A phenylalanine stood out from one strand of the target, a single-stranded DNA-binding protein from Bacteroidota, and two helices of a 76-residue minibinder closed around its ring. Every structure and effect described here was computed by a predictive model rather than measured.

The target sequence: MLKAQIIGHIGNDAFVHTNEAGSVANFSVAHSERWKDSKGVQKERTTWVSCSLFDKENVYPYLKKGQQVYVEGFPGAKQYKDREDKLIPQMTIRVNSIQLLGGAKSSGAGNDQETTAGATGAAAGNDVTDDLPF

The starting binder: SAKRRLARRFYRFLRNEIFADDFSYRRFERRARREFRRHPRAGRFAIRAADRFLETGNPVGAVYYGLELLKRYLAQ

That ring was target Phe15, surrounded by binder helices 1 and 4. The loop after helix 1, with helices 2 and 3, met the target stretch from Lys78 to Asp85, while the target's tail, ending at Phe134, lay along helix 4. Each round edited the best binder so far, which I call the baseline.

Round 1 was Phe19Met+Arg26Lys. Phe19, on helix 1, had rested against target Phe15, and Arg26, on helix 2, had bonded to the backbone of target Arg83 and formed a salt bridge with Asp85. The variant's predicted affinity was higher, and it became the baseline. Met19 reached target Asn26 as well as Phe15, Lys26 kept the salt bridge, and binder Lys71 gained a hydrogen bond to the backbone of target Phe134. Flexible methionine may have fitted better, but neither edit was tested alone.

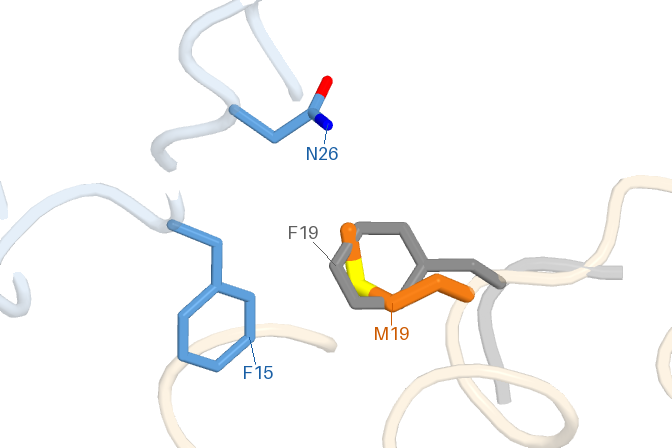
Phe19Met beside target Phe15 and Asn26, with the old side chain gray, the new one orange and target residues blue. These views use one predicted model apiece and draw its polar contacts as dashes; the text counts only contacts that most of the models share.

Round 2, Met19Ile+Phe53Tyr, changed that methionine and a helix 3 ring that leaned on target Tyr80. When the pair was introduced, predicted binding was greatly weakened. The binder could not be placed reliably, leaving no contacts to interpret. Either the branched isoleucine or the added hydroxyl might have been hard to accommodate.

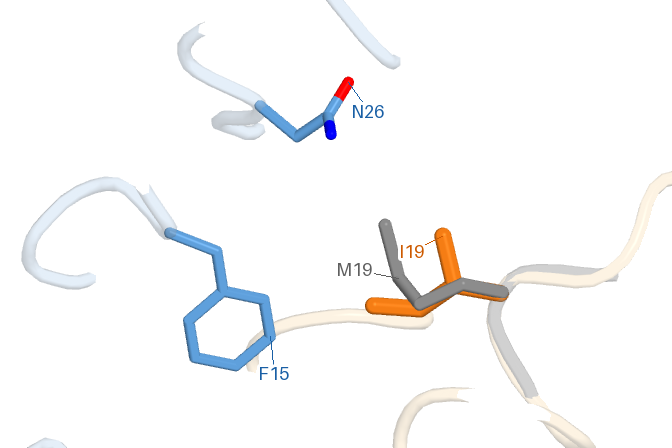
Met19Ile, laid onto the earlier design's pose, with target Phe15 and Asn26.

Round 3 brought Asp51Pro+Asn58His. Asp51, on helix 3, had paired with target Arg83, and the loop residue Asn58 had hydrogen-bonded to target Ser28 while touching Trp48. The mutant's computed binding was sharply diminished, and no dependable arrangement emerged. Proline removed a charge and probably disturbed the helix, though histidine may have contributed.

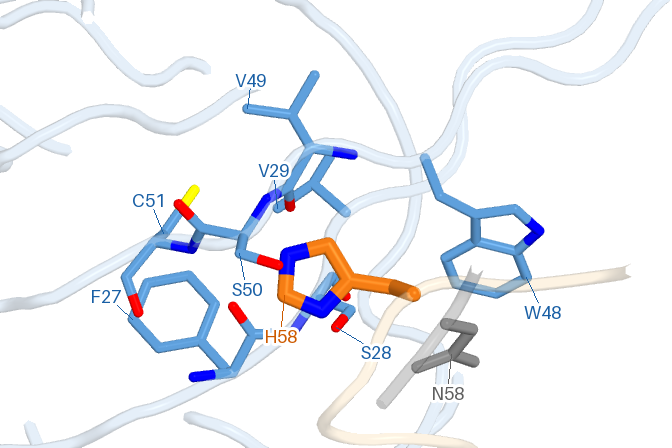
Asn58His, laid onto the earlier design's pose, near target Ser28, Trp48 and Ser50.

Round 4 tried Arg8Thr+Pro59Trp. Arg8, on helix 1, had touched target Leu132, while Pro59, starting helix 4, had only grazed target Ser28, Ser50 and Gln90. If both went in, the prediction ran, binding would weaken greatly. Thr8 made no lasting contact. Trp59 reached target Phe15 and Asn26 and bonded to Ser50, but binder Met19 lost target Asn26 and binder Gly61 lost its bond to target Asn12. The large indole perhaps won its contacts by displacing others.

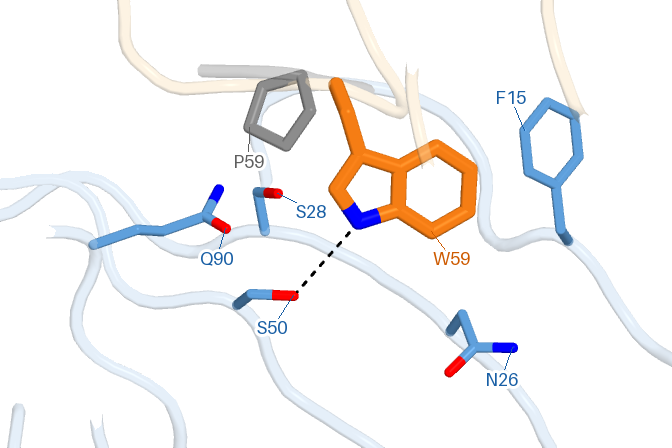
Pro59Trp among target Phe15, Asn26, Ser28, Ser50 and Gln90.

Round 5 made Ala20Pro+Ser24Ala in the loop after helix 1, where Ala20 had brushed target Lys78 and Ser24 had lain against target Lys81. With these in the binder, predicted affinity fell steeply. Ala24 kept its contact, Pro20 had no consistent partner, and contacts with the target's tail were rearranged. Proline may have strained a loop that paired with the target's backbone, although the lost hydroxyl could also have mattered.

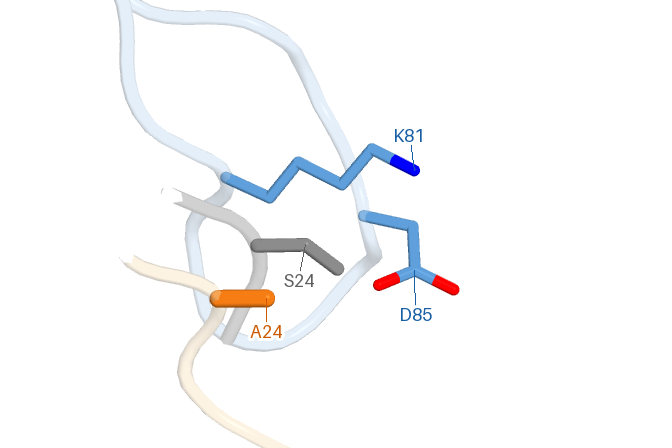
Ser24Ala with target Lys81 and Asp85.

Round 6 was Asp51Glu+Lys71Glu, changing the partner of target Arg83 and the helix 4 lysine that held target Phe134. This variant had lower predicted affinity than the baseline. Glu51 preserved the salt bridge, whereas Glu71 touched Phe134 without the hydrogen bond. A carboxylate plausibly suited the acidic tail poorly, but the longer side chain at 51 could not be excluded as a cause.

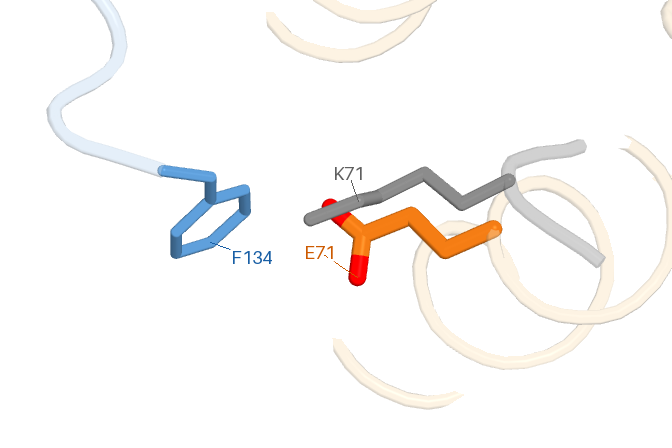
Lys71Glu next to target Phe134.

Round 7 made the single edit Val63Tyr, at a helix 4 position facing target Phe15. When it entered the baseline, modelled binding was weakened. Tyr63 still met the ring, but binder Tyr11 no longer did, and binder Met19 and Asn58 lost target Asn26 and Trp48, respectively. I read that as crowding around Phe15.

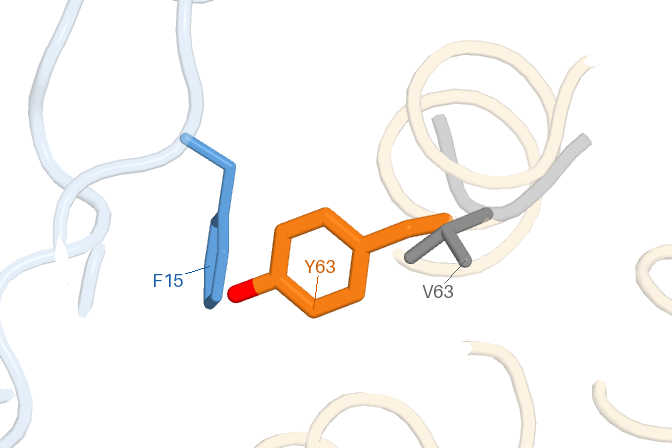
Val63Tyr beside target Phe15.

Round 8, Leu67Phe+Glu68Met, stayed on helix 4. Leu67 had lain across target Leu132, Pro133 and Phe134, and Glu68 had just skimmed Phe134. The mutant showed diminished binding in the prediction. Phe67 lost Leu132, Met68 found no regular partner, and binder Lys71 lost its hydrogen bond to the tail. A rigid ring may have followed the tail less well than leucine.

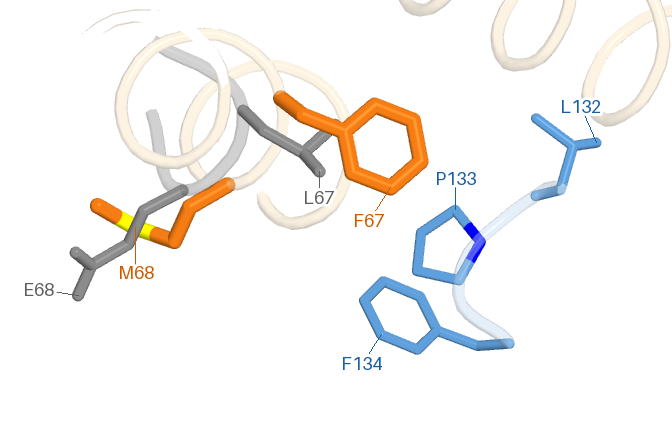
Leu67Phe+Glu68Met with target Leu132, Pro133 and Phe134.

Round 9 introduced Phe23Trp+Asn58Phe. The loop residue Phe23 had sat against target Tyr80 and paired backbones with Lys81, while Asn58 had engaged target Ser28 and Trp48. If these edits were made, binding was expected to weaken severely. Trp23 kept the old contacts, but Phe58 lay against target Asn12, Phe15 and Asn26 through Ser28 with no hydrogen bond, and the binder shifted. Losing a small polar anchor was a plausible cause.

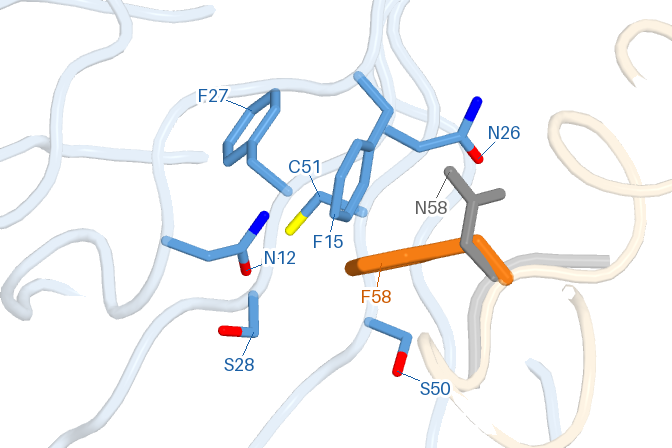
Asn58Phe, with the old binder laid onto the new pose, near target Asn12, Phe15, Asn26, Phe27 and Ser28.

Round 10, Phe23Leu+Lys71Gly, trimmed the side chains touching target Tyr80 and Phe134, respectively. With both in place, computed affinity fell. Leu23 retained Tyr80 and the backbone pairing, but Gly71 let go of the tail, and binder Tyr64 and Leu67 lost tail contacts too. Glycine, with no side chain and a poor taste for helices, seemed the likelier cause.

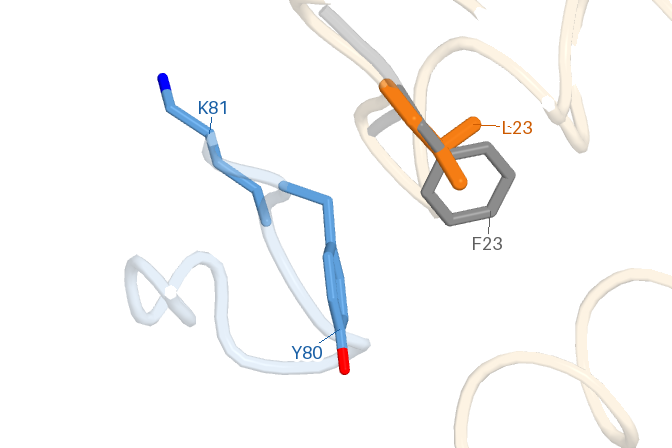
Phe23Leu with target Tyr80 and Lys81.

Round 11 tested Tyr25Ser alone. At the start of helix 2, Tyr25 had paired backbones with target Lys81 and lain over Asp82 and Arg83. The variant's predicted affinity was lower. Serine kept the same partners, while helix 4 lost some distant tail contacts. The local contacts did not explain the drop, though serine presumably covered less surface than the ring.

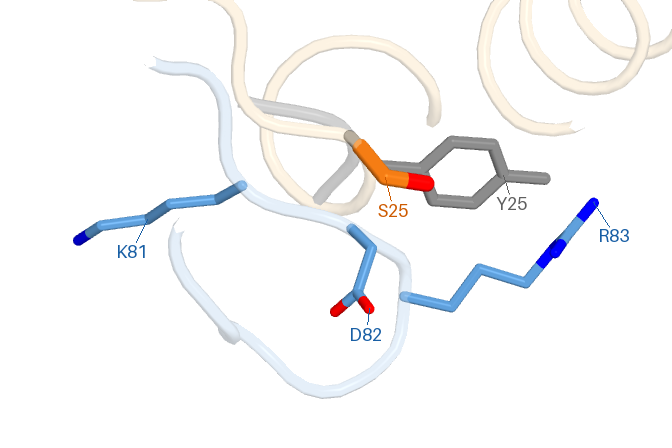
Tyr25Ser against target Lys81, Asp82 and Arg83.

Round 12 was Arg15Lys+Asn58Lys. Binder Arg15, on helix 1, had touched target Phe15, and Asn58 had bonded to target Ser28. When the lysines were introduced, predicted binding was much weakened, and the binder's position became uncertain. Every replacement of Asn58 had now accompanied a large loss, suggesting a need for its short, neutral amide, although each came with a second edit.

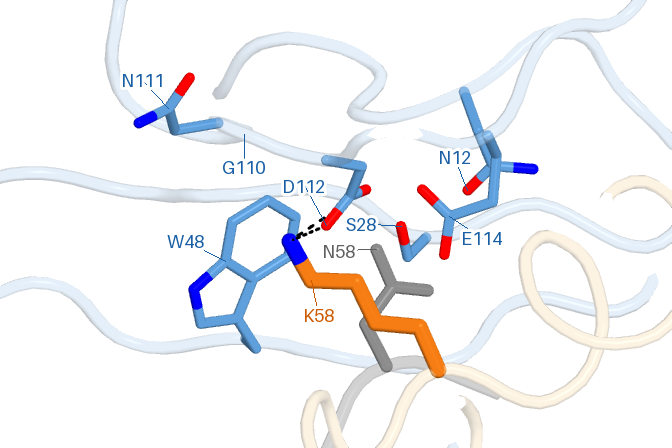
Asn58Lys with target residues including Asn12, Ser28 and Trp48.

Round 13 combined Arg4Lys+Gly57Ala. Arg4, on helix 1, had made no persistent contact, and Gly57, in the loop before helix 4, had lightly touched target Trp48, Tyr80 and Gln90. The mutant's modelled binding was greatly diminished. Lys4 remained unengaged, the Ala57 backbone bonded to target Gln90, and binder Lys71 lost its bond to the tail. These changes hardly explained so large an effect; perhaps the turn needed a conformation that glycine adopts most easily.

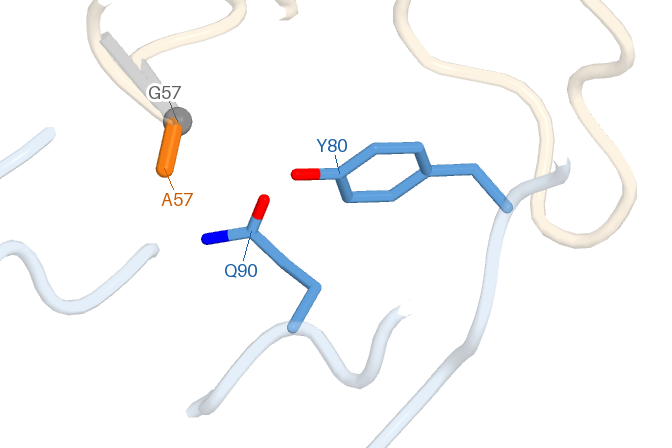
Gly57Ala near target Tyr80 and Gln90.

Round 14 tried Asp21Tyr+Tyr25Phe. The loop residue Asp21 had formed a salt bridge with target Lys78, and Tyr25 had covered target Asp82 and Arg83. If the pair went in, binding was predicted to weaken. Tyr21 touched Lys78 without the charge pairing, while Phe25 kept the tyrosine's contacts. The missing salt bridge was the simplest explanation, though the hydroxyl at 25 might also have counted.

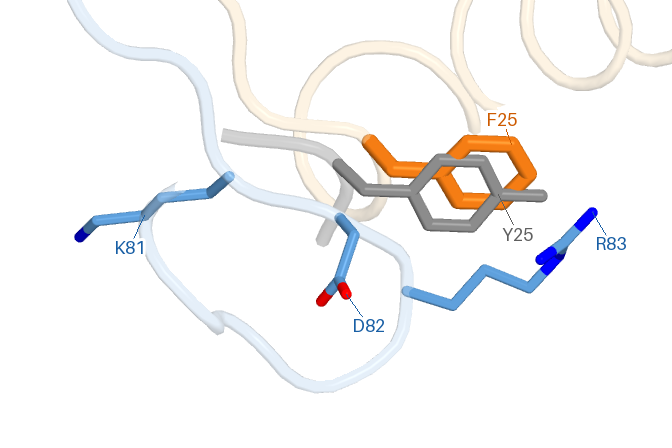
Tyr25Phe with target Lys81, Asp82 and Arg83.

Round 15 returned to the valine facing target Phe15 with Val63Thr. Once it was in the binder, predicted affinity fell. Thr63 still touched the ring, and no other contacts changed. Threonine is about the size of valine, so its polarity was probably the cost. Together with Val63Tyr, this suggested a position suited to something both small and nonpolar.

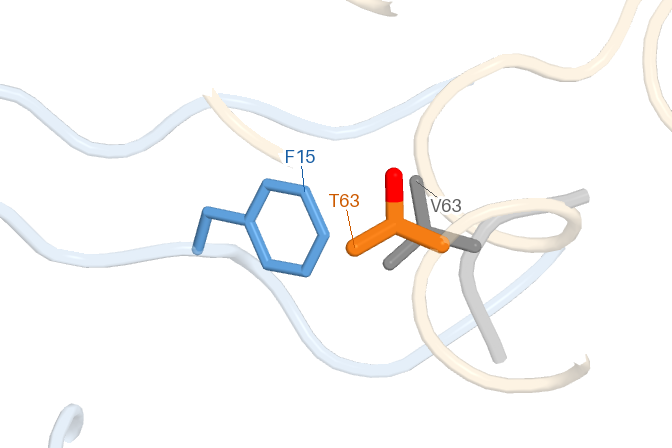
Val63Thr beside target Phe15.

Round 16 was Tyr64His. On helix 4, Tyr64 had spanned target Asn12, Asp13, Phe15, Pro133 and Phe134 and hydrogen-bonded to the Asp13 backbone. The variant had higher predicted affinity and became the baseline. His64 gave up the tail but kept the rest, including the hydrogen bond. Binder Leu67 exchanged target Leu132 for Phe15, and binder Lys71 reached target Thr129 while losing its bond to Phe134. The smaller ring may have let helix 4 settle more snugly around Phe15.

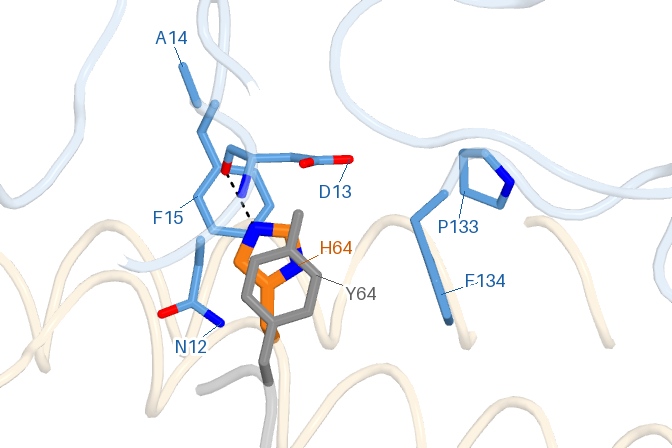
Tyr64His with target Asn12, Asp13, Phe15, Pro133 and Phe134.

Round 17 made Tyr11Phe+Arg15Met on helix 1. In this baseline, Tyr11 had touched target Phe15 and Arg15 had hydrogen-bonded to target His17. When both were introduced, computed binding improved, and they were carried forward. Phe11 and Met15 each lay against target Phe15, and the backbone of binder Thr56 gained a bond to target Trp48. A more hydrophobic enclosure for the ring probably outweighed the lost bond to His17, though the credit could not be divided.

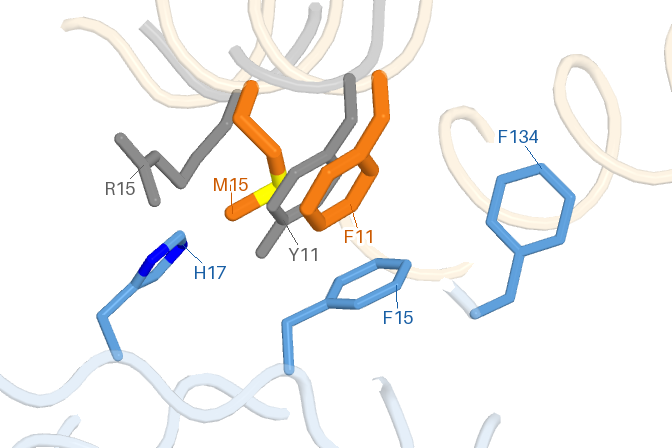
Tyr11Phe+Arg15Met near target Phe15, His17 and Phe134.

Round 18 brought Asp22Tyr+Tyr25Arg. The loop residue Asp22 had scarcely reached target Gln79, whereas Tyr25 had rested on target Asp82 and Arg83. Predicted binding for the mutant was sharply diminished. Tyr22 remained peripheral, and Arg25 kept the backbone pairing but put a positive charge close to target Arg83. Repulsion was a likely contributor, and helix 1 also rearranged its contacts with the tail.

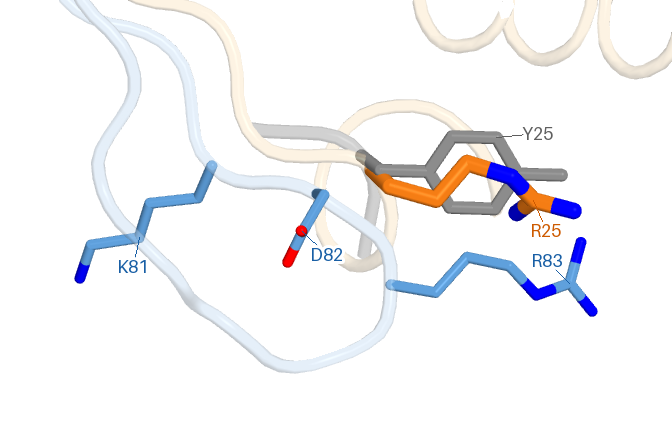
Tyr25Arg beside target Lys81, Asp82 and Arg83.

Round 19 tested His64Arg, replacing the ring that touched target Asn12, Asp13 and Phe15. If arginine went in, binding was expected to weaken. Arg64 bonded to the backbones of target Asp13 and Ala14 but lost Asn12, and binder Lys3 parted from target Val128. A compact polar ring apparently fitted here better than a long charged chain, despite the added hydrogen bond.

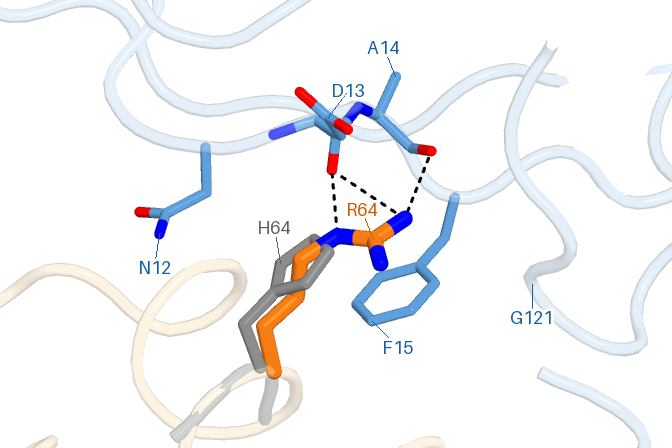
His64Arg with target Asn12, Asp13, Ala14 and Phe15.

The best design was therefore the baseline from round 17, carrying Tyr11Phe+Arg15Met+Phe19Met+Arg26Lys+Tyr64His. It was predicted to bind far better than the starting binder, and its interface was modelled with confidence.

Its sequence: SAKRRLARRFFRFLMNEIMADDFSYKRFERRARREFRRHPRAGRFAIRAADRFLETGNPVGAVHYGLELLKRYLAQ

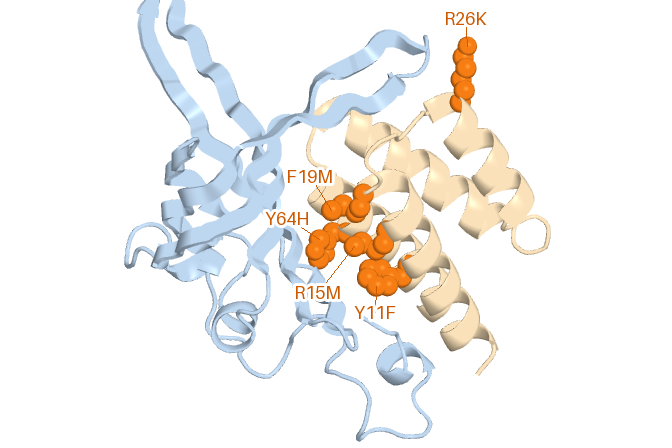
The whole final complex, with the target pale blue, the binder pale orange and side chains that differ from the start as orange spheres.

Above all, the predictions favored a close, nonpolar enclosure for target Phe15, built from binder Phe11, Met15, Val60, Val63 and Leu67, with Met19 alongside on target Asn26. Position 63 did best small and hydrophobic, and position 64 with a compact ring able to bond to the backbone of target Asp13.

Across the site, they favored backbone pairing of binder Phe23 and Tyr25 with target Lys81, an aromatic side chain at 25, and hydrophobic cover for target Tyr80 from binder Phe23, Phe53 and Leu54. Complementary charges framed that patch, with binder Asp21, Asp51 and Lys26 facing target Lys78, Arg83 and Asp85, respectively. On the weaker evidence of paired edits, they also favored keeping binder Gly57 and Asn58 in the turn and Leu67 and Lys71 against the target's tail.

The predictions argued against bulk or polarity at binder position 63, serine at 25 and arginine at 64. Less certainly, they argued against proline at 20 or 51, larger residues at 57 through 59, a positive charge at 25 beside target Arg83, and an acid or glycine at 71.